A nanobody against a Thalassospira WbqC-like protein

The surface this nanobody covered on the WbqC-like protein from an unclassified Thalassospira combined a hydrophobic patch, built from strands and helices, with surrounding loops rich in polar and charged groups. Every structure and binding change here came from computational prediction, with nothing measured at the bench.

The target, possibly one domain of the protein: MKLGVMQPYFFPYMGYFDLIMKTDHWVVFDVVKYQSKSWMNRNRIQEANNGEQYISAPIIKKSGHIISEMQVLDFNRTAEKLLRQLNVYCNKAPYFDAVREMVANVFSECADDKLCSLNISGLRNVCRFLDIPFSYDVCSELDLDFSAVTHAGQWALEISKQLGASTYINPSGGVDLFDYQEWQSANIGIEFTRLPSLTFDVPHPFKFKPNLSIIDTLMWNTPETVVGYLQNLPTSRHPDALQ

The starting nanobody: EVQLQASGGGLVQAGGSLRLSCAASGRTDSIQRMAWFRQAPGKEREFVTAIYPSTGSPSYTDSVKGRFTISRDNAKNTVYLEMNSLKPEDTAVYYCATSTDLWLFLAEDKGMWNYWGQGTQVTVSS

Here is the predicted structure of the unmutated complex.
Amino acid sequence: MKLGVMQPYFFPYMGYFDLIMKTDHWVVFDVVKYQSKSWMNRNRIQEANNGEQYISAPIIKKSGHIISEMQVLDFNRTAEKLLRQLNVYCNKAPYFDAVREMVANVFSECADDKLCSLNISGLRNVCRFLDIPFSYDVCSELDLDFSAVTHAGQWALEISKQLGASTYINPSGGVDLFDYQEWQSANIGIEFTRLPSLTFDVPHPFKFKPNLSIIDTLMWNTPETVVGYLQNLPTSRHPDALQ
Amino acid sequence: EVQLQASGGGLVQAGGSLRLSCAASGRTDSIQRMAWFRQAPGKEREFVTAIYPSTGSPSYTDSVKGRFTISRDNAKNTVYLEMNSLKPEDTAVYYCATSTDLWLFLAEDKGMWNYWGQGTQVTVSS
Repeated sequence: MKLGVMQPYFFPYMGYFDLIMKTDHWVVFDVVKYQSKSWMNRNRIQEANNGEQYISAPIIKKSGHIISEMQVLDFNRTAEKLLRQLNVYCNKAPYFDAVREMVANVFSECADDKLCSLNISGLRNVCRFLDIPFSYDVCSELDLDFSAVTHAGQWALEISKQLGASTYINPSGGVDLFDYQEWQSANIGIEFTRLPSLTFDVPHPFKFKPNLSIIDTLMWNTPETVVGYLQNLPTSRHPDALQ
Repeated sequence: EVQLQASGGGLVQAGGSLRLSCAASGRTDSIQRMAWFRQAPGKEREFVTAIYPSTGSPSYTDSVKGRFTISRDNAKNTVYLEMNSLKPEDTAVYYCATSTDLWLFLAEDKGMWNYWGQGTQVTVSS
């Protein structure tokens, strides 16, 4: 079983879904402290005439609290504001109506006002829109023992060990996080995805910007184009992880 | 909140050395990764180097490998950038940044970093 582990991001960029596609199972990593100005409650979309804008889910501020405990401040107002912000794409993006409906479904299908529930609903709805499987557990709902974790690179190792993963897959930005001897000793493979570099034309007054929310990518590209591109991206092993 | 104070910039002749410091304060127990970026006049801010404070594991952009060294002092919540064999092309405002996210997809994307210092000017004369 190939495992992925990530903090629950708010409408994350395309690379997040590449990681989902390359794994058999996903763990929503909600057991660490929440931090302000994170991708868990905000992301970026187009802004007309010179930039990008944030989309966000304002949260009830609770200092020092765990990600699993975070709540959206005003769920209905958040939904209304986000859907209004998407109007930047109206009459410009070929897939505006379908993407707007998907975003509306994220909010209408969300089970409660927890930030994690909103972000999981986002991941589920984007995966449905892309027609890709999404099998997941929520880390805080698993009975896992983290007493052995002594450095940041060991969280994914402990989750992989206790869930019986044969391979763990991480984004390449984290390649220097891991002690590869620990992974070899556990007899668990470790692989890395690459950041997608798909470029596409956007009409005036927009300018192409890399690494915006998946919302932006799907405004300009069909699900088939996105999935077809991601399917061709490789994974790699770090030289120190070979043996 | 995390606050970052970058210092140690200055004017130096080509081939010279400088040491930059970035001191973190506030919620420093939340910091997962620290980095240096730089911005030359008329150019976009670009990644230089990063470190995981928990392990001390560094990474470098190709243009600075072998010349720059990032290090940490966790007792002071400070990272250092030792810059040696400086070239006129290294002239820029150097910014320190932190991330609270453990799994950065691409460290080179400035949008992946949560908190930024005000920067310190480095000028390398020929």

Numbering ran sequentially along each chain, without an antibody scheme. The binder's CDR3 reached the hydrophobic patch around the target's M6 and F29, while CDR1 lay by K33 and Q35, and CDR2 by H151, D176 and L177. Each variant was built on the working design, the best so far, and compared with it. Swapped residues are always the binder's, and the partners they touch are the target's.

1. N114Q lengthened a CDR3 amide that hydrogen-bonded to the backbone of K37. Its predicted effect on binding was neutral. Glutamine rested against K37 instead, apparently an even trade, and the swap was not kept.

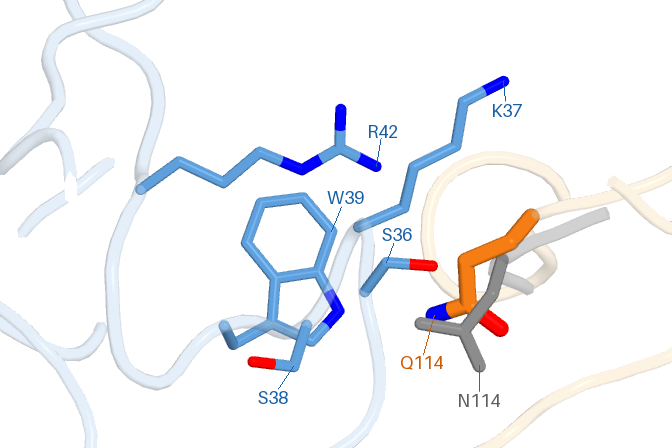
N114Q beside the target's S36, K37 and S38, with the old side chain gray, the new one orange and target residues blue, as in all close-ups. Only one of the repeated predictions is pictured each time, with dashes for its possible hydrogen bonds; a bond that most other predictions lack is treated as absent in the text.

2. W103G+L106I+G111H altered CDR3. W103 had lain against M6, F29 and N170 and hydrogen-bonded to Y168 and N170; L106 touched L195, and G111 grazed W39 and R44. The computed verdict was reduced binding. No reliable complex emerged. Removing the large ring plausibly left a cavity, though no swap was isolated.

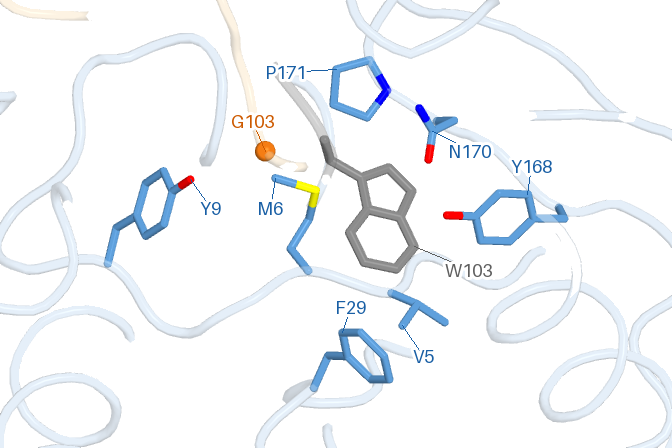
W103G among the target's M6, F29, Y168 and N170.

3. S30T+P58Y+G111L changed a serine hydrogen-bonded to Q35, a proline at the fringe of D176 and the glycine near W39 and R44. If tested, it was predicted to come out behind the working design. Its placement was uncertain; every swap added bulk, so crowding was one possibility.

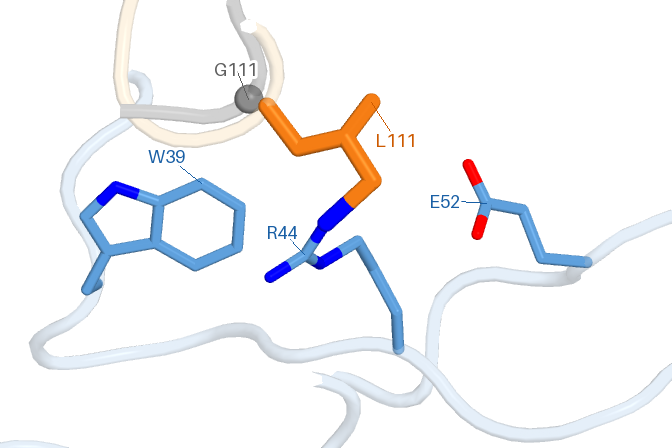
G111L near the target's W39, R44 and E52.

4. L102R+L106N+G111Y replaced the leucines against A152 and L195, plus the same glycine. The modelled effect on binding was detrimental. There was no dependable structure to inspect, but making two hydrophobic contacts polar was a likely cost.

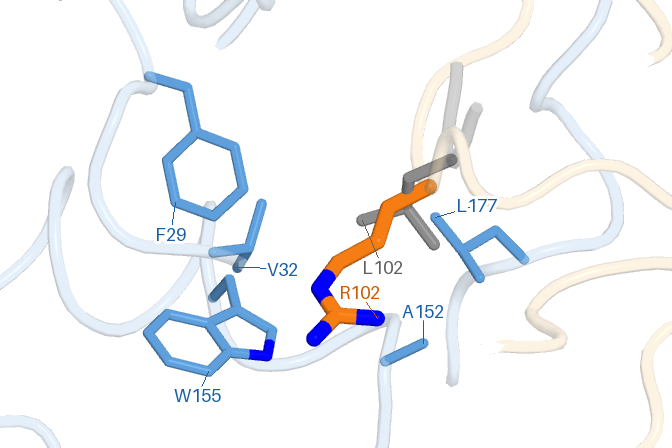
L102R with the target's F29, A152, W155 and L177.

5. R27L+T55Y removed a CDR1 arginine close to the like-charged K33 and enlarged a CDR2 threonine resting on H151. The predicted verdict was weaker binding. The binder found no clear position, leaving the cause unresolved.

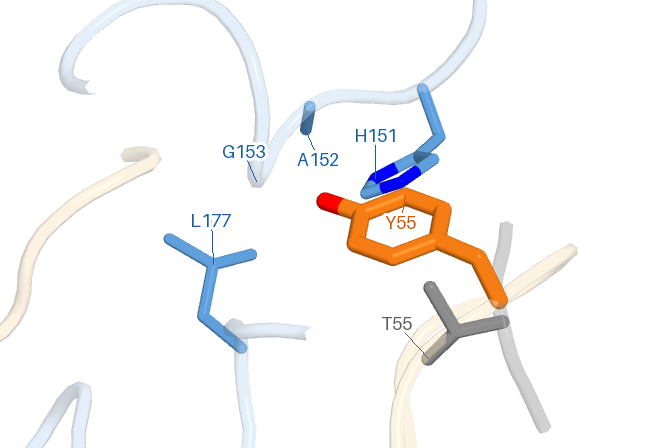
T55Y by the target's H151, A152 and L177.

6. Y52F+T100P+L106N changed residues lying against D176 and L177, Q35, and L195, respectively. In a test, it would be expected to trail the working design. The model offered no trustworthy arrangement. Proline might have bent CDR3, or asparagine might have suited its greasy neighbor poorly.

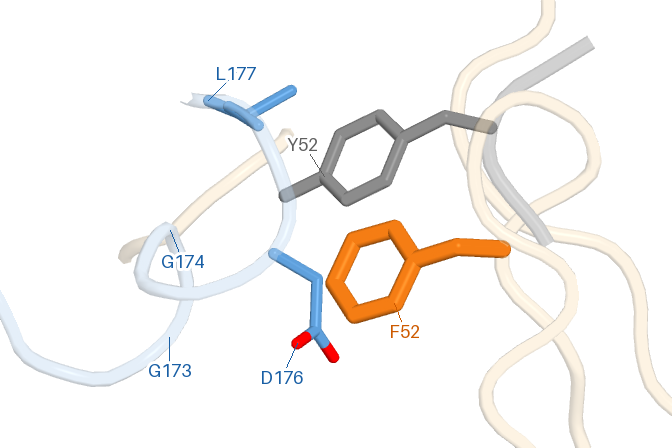
Y52F next to the target's D176 and L177.

7. Y52K+S57Y replaced the CDR2 tyrosine over D176 and L177 and a serine hydrogen-bonded to the D176 backbone. The computed effect on binding was unfavorable. With the docking ambiguous, I could only infer that a possible charge pair with D176 did not offset the lost ring or the added bulk at 57.

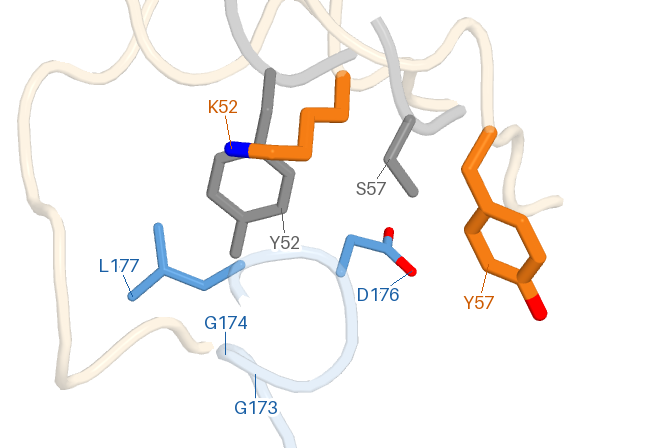
Y52K+S57Y by the target's G174, D176 and L177.

8. D29Y+Y52R+D109T changed that tyrosine again, along with aspartates salt-bridged to K33 and R44; D109 also hydrogen-bonded to N211. The predicted verdict was greatly reduced binding. No convincing complex formed. Losing both acids and adding an arginine probably suited those basic partners badly.

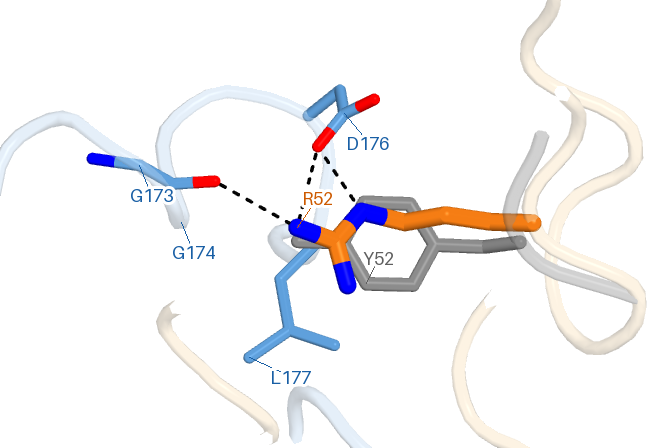
Y52R near the target's G173, D176 and L177.

9. R33Y replaced a CDR1 arginine hydrogen-bonded to the backbone of G173. If tested, it was predicted to finish level with the working design. Tyrosine only brushed L177. The binder's T55, W103 and N114 gained hydrogen bonds to target backbone, while its D29 lost the salt bridge and its S30 and T55 lost packing. These shifts seemingly cancelled, and arginine stayed.

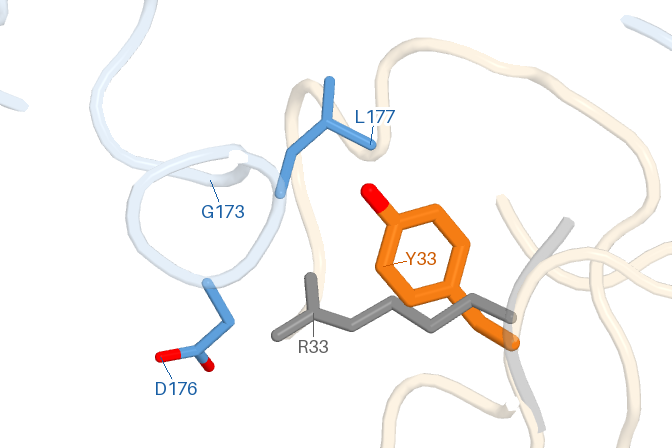
R33Y with the target's G173, D176 and L177.

10. L102N changed only the leucine against A152. Its predicted effect on binding was detrimental. The binding mode became uncertain. Because asparagine is similar in size but polar, this lone swap suggested that the site preferred a hydrophobic side chain.

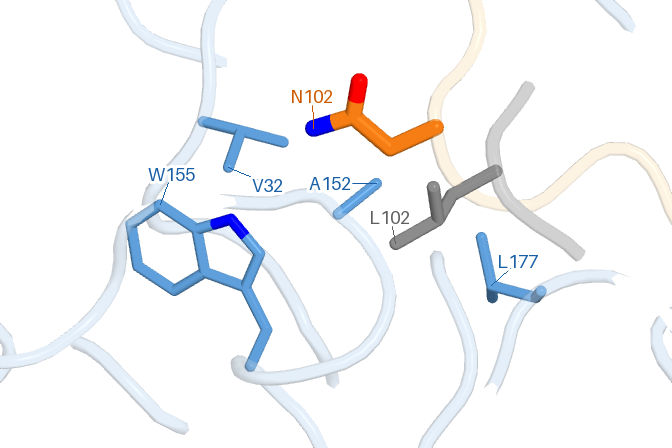
L102N amid the target's V32, A152, W155 and L177.

11. L104V+D109A altered a leucine whose backbone hydrogen-bonded to those of G173 and G174, and the aspartate paired with R44 and N211. The modelled verdict was reduced binding. No credible geometry resulted. The missing charge was a plausible cause, although branched valine could also have disturbed the backbone.

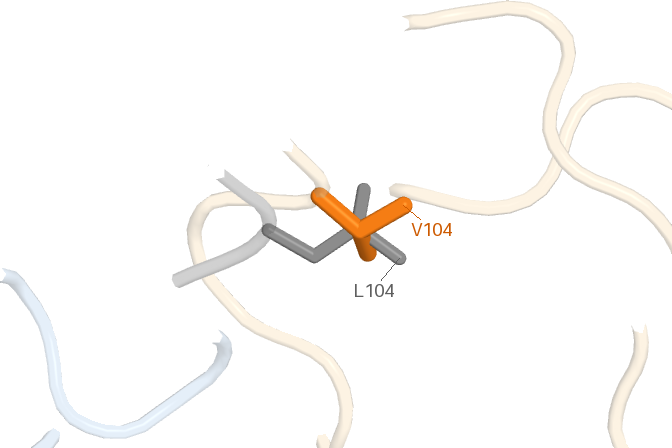
L104V, with no target residue near enough to be drawn.

12. W103F+L106I changed the tryptophan that met M6, F29, Y168 and N170, and the leucine on L195. In a test, it would be expected to come out ahead, and it became the working design. Phenylalanine gave up the hydrogen bonds but nestled against V5, M6, F29, A156 and L177, while isoleucine reached Y13, L195 and N211. The binder's L102 gained contact with W155 and a backbone hydrogen bond to Q7, though its F105 left Y16. A smaller, nonpolar ring probably fitted better, but the swaps shared the credit. Their success also suggested that L106I had not been the problem in variant 2.

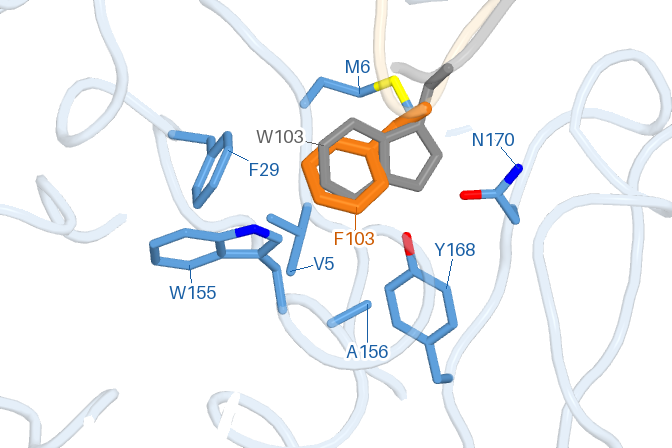
W103F among the target's V5, M6, F29 and A156.

13. R27E reversed the charge of an arginine that by then hydrogen-bonded to the backbone of Y34. The predicted effect on binding was favorable, and the swap was carried forward. Glutamate hydrogen-bonded to S63; elsewhere, the binder's L102 gained L177 and its D101 lost packing on Y9. The new bond and a better charge match near K33 were likely reasons.

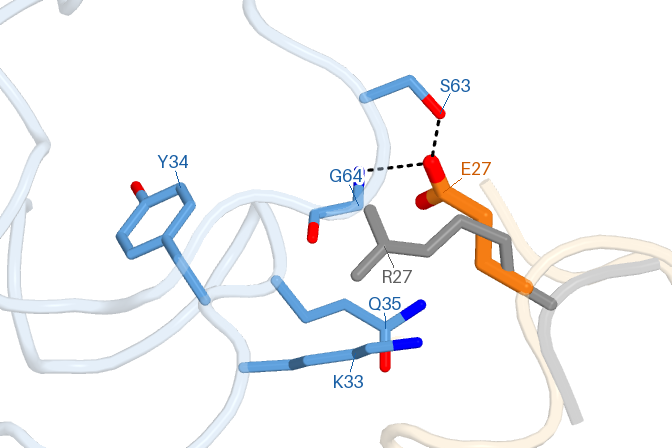
R27E near the target's K33, Y34, Q35 and S63.

14. E27F+T55V+N114G replaced the glutamate bonded to S63, the threonine on H151 and the asparagine bonded to the K37 backbone. The computed verdict was much weaker binding. Phenylalanine had no lasting partner, valine merely skimmed D176, L177 and F178, and glycine hardly reached K37. The binder's D29 also lost its salt bridge. Stripping polar groups from all three loops probably loosened the rim.

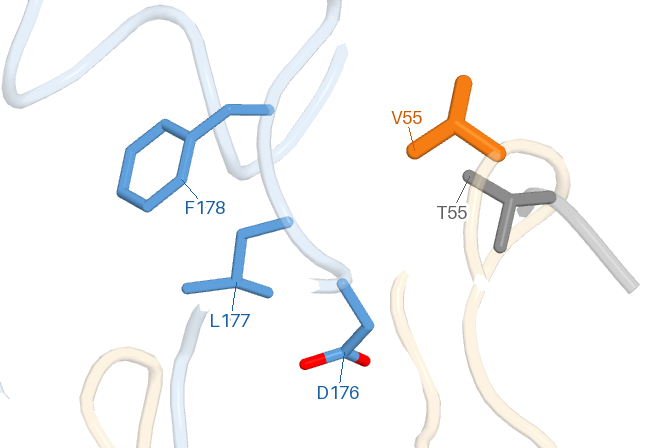
T55V by the target's D176, L177 and F178, with the old binder overlaid on the new pose.

15. P58A+A107P+M112S changed the proline bordering D176, an alanine with no persistent contact and a methionine lying on W39. If tested, it was predicted to beat the working design, and all three swaps were kept. Serine hydrogen-bonded to W39, while alanine and proline only grazed D176 and G173, respectively. The binder's S54 gained contact with H151 and its R33 bonded to the G173 backbone again, though its F105 lost packing there. The serine bond or a stiffer CDR3 might have helped; neither was isolated.

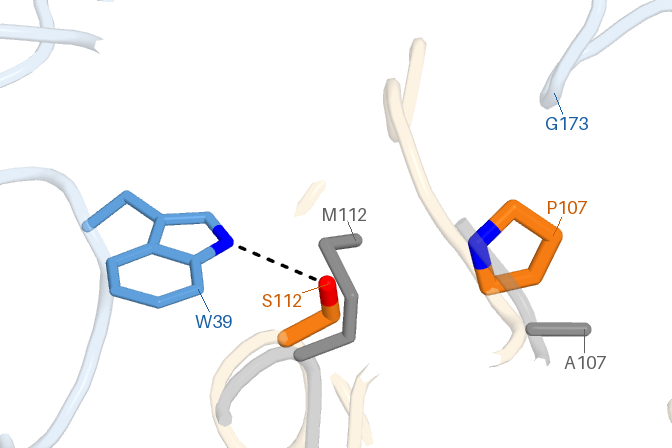
M112S and A107P with the target's W39 and G173.

16. S57G+G111A replaced the serine bonded to the D176 backbone and a glycine whose backbone now bonded to R42. The modelled effect on binding was neutral, so neither was kept. Glycine lost the D176 bond, while alanine retained the R42 bond and leaned on W39 and R44. The binder's R33 gained a salt bridge to D176 and its S54 left H151. Gains and losses appeared to balance.

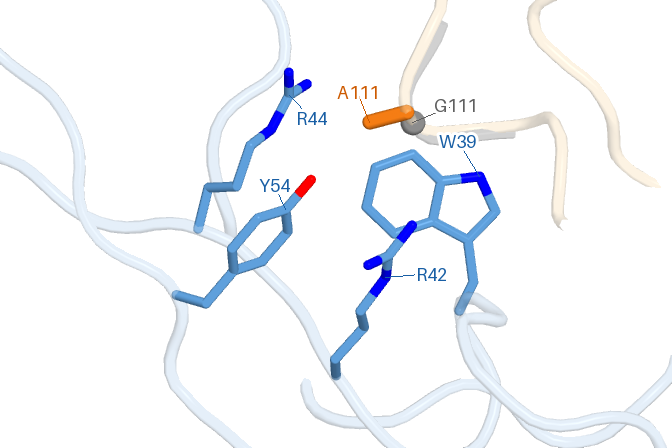
G111A beside the target's W39, R42 and R44.

The best design was variant 15, carrying R27E+P58A+W103F+L106I+A107P+M112S. It was predicted to bind far better than the start, with a confidently modelled interface.

Its sequence: EVQLQASGGGLVQAGGSLRLSCAASGETDSIQRMAWFRQAPGKEREFVTAIYPSTGSASYTDSVKGRFTISRDNAKNTVYLEMNSLKPEDTAVYYCATSTDLFLFIPEDKGSWNYWGQGTQVTVSS

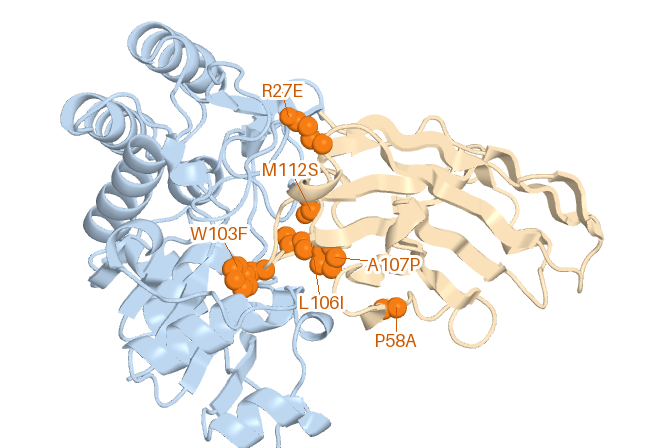
The final complex, with the target pale blue, the binder pale orange and side chains differing from the start as orange spheres.

For this target, the predictions favored a hydrophobic CDR3 core: leucine at binder position 102 against the target's A152 and W155, phenylalanine at 103 against M6 and F29, and isoleucine at 106 against Y13 and L195. Around it they favored polar anchors: glutamate at 27 for S63, aspartates at 29 and 109 for K33 and R44, and serine at 112 for W39, with tyrosine at 52 over D176 and L177. They argued most directly against a polar residue at 102. Less certainly, because those swaps came in groups, they disfavored emptying position 103, putting asparagine at 106, replacing the binder's Y52, adding a bulky side chain at 111 or removing the acids at the rim.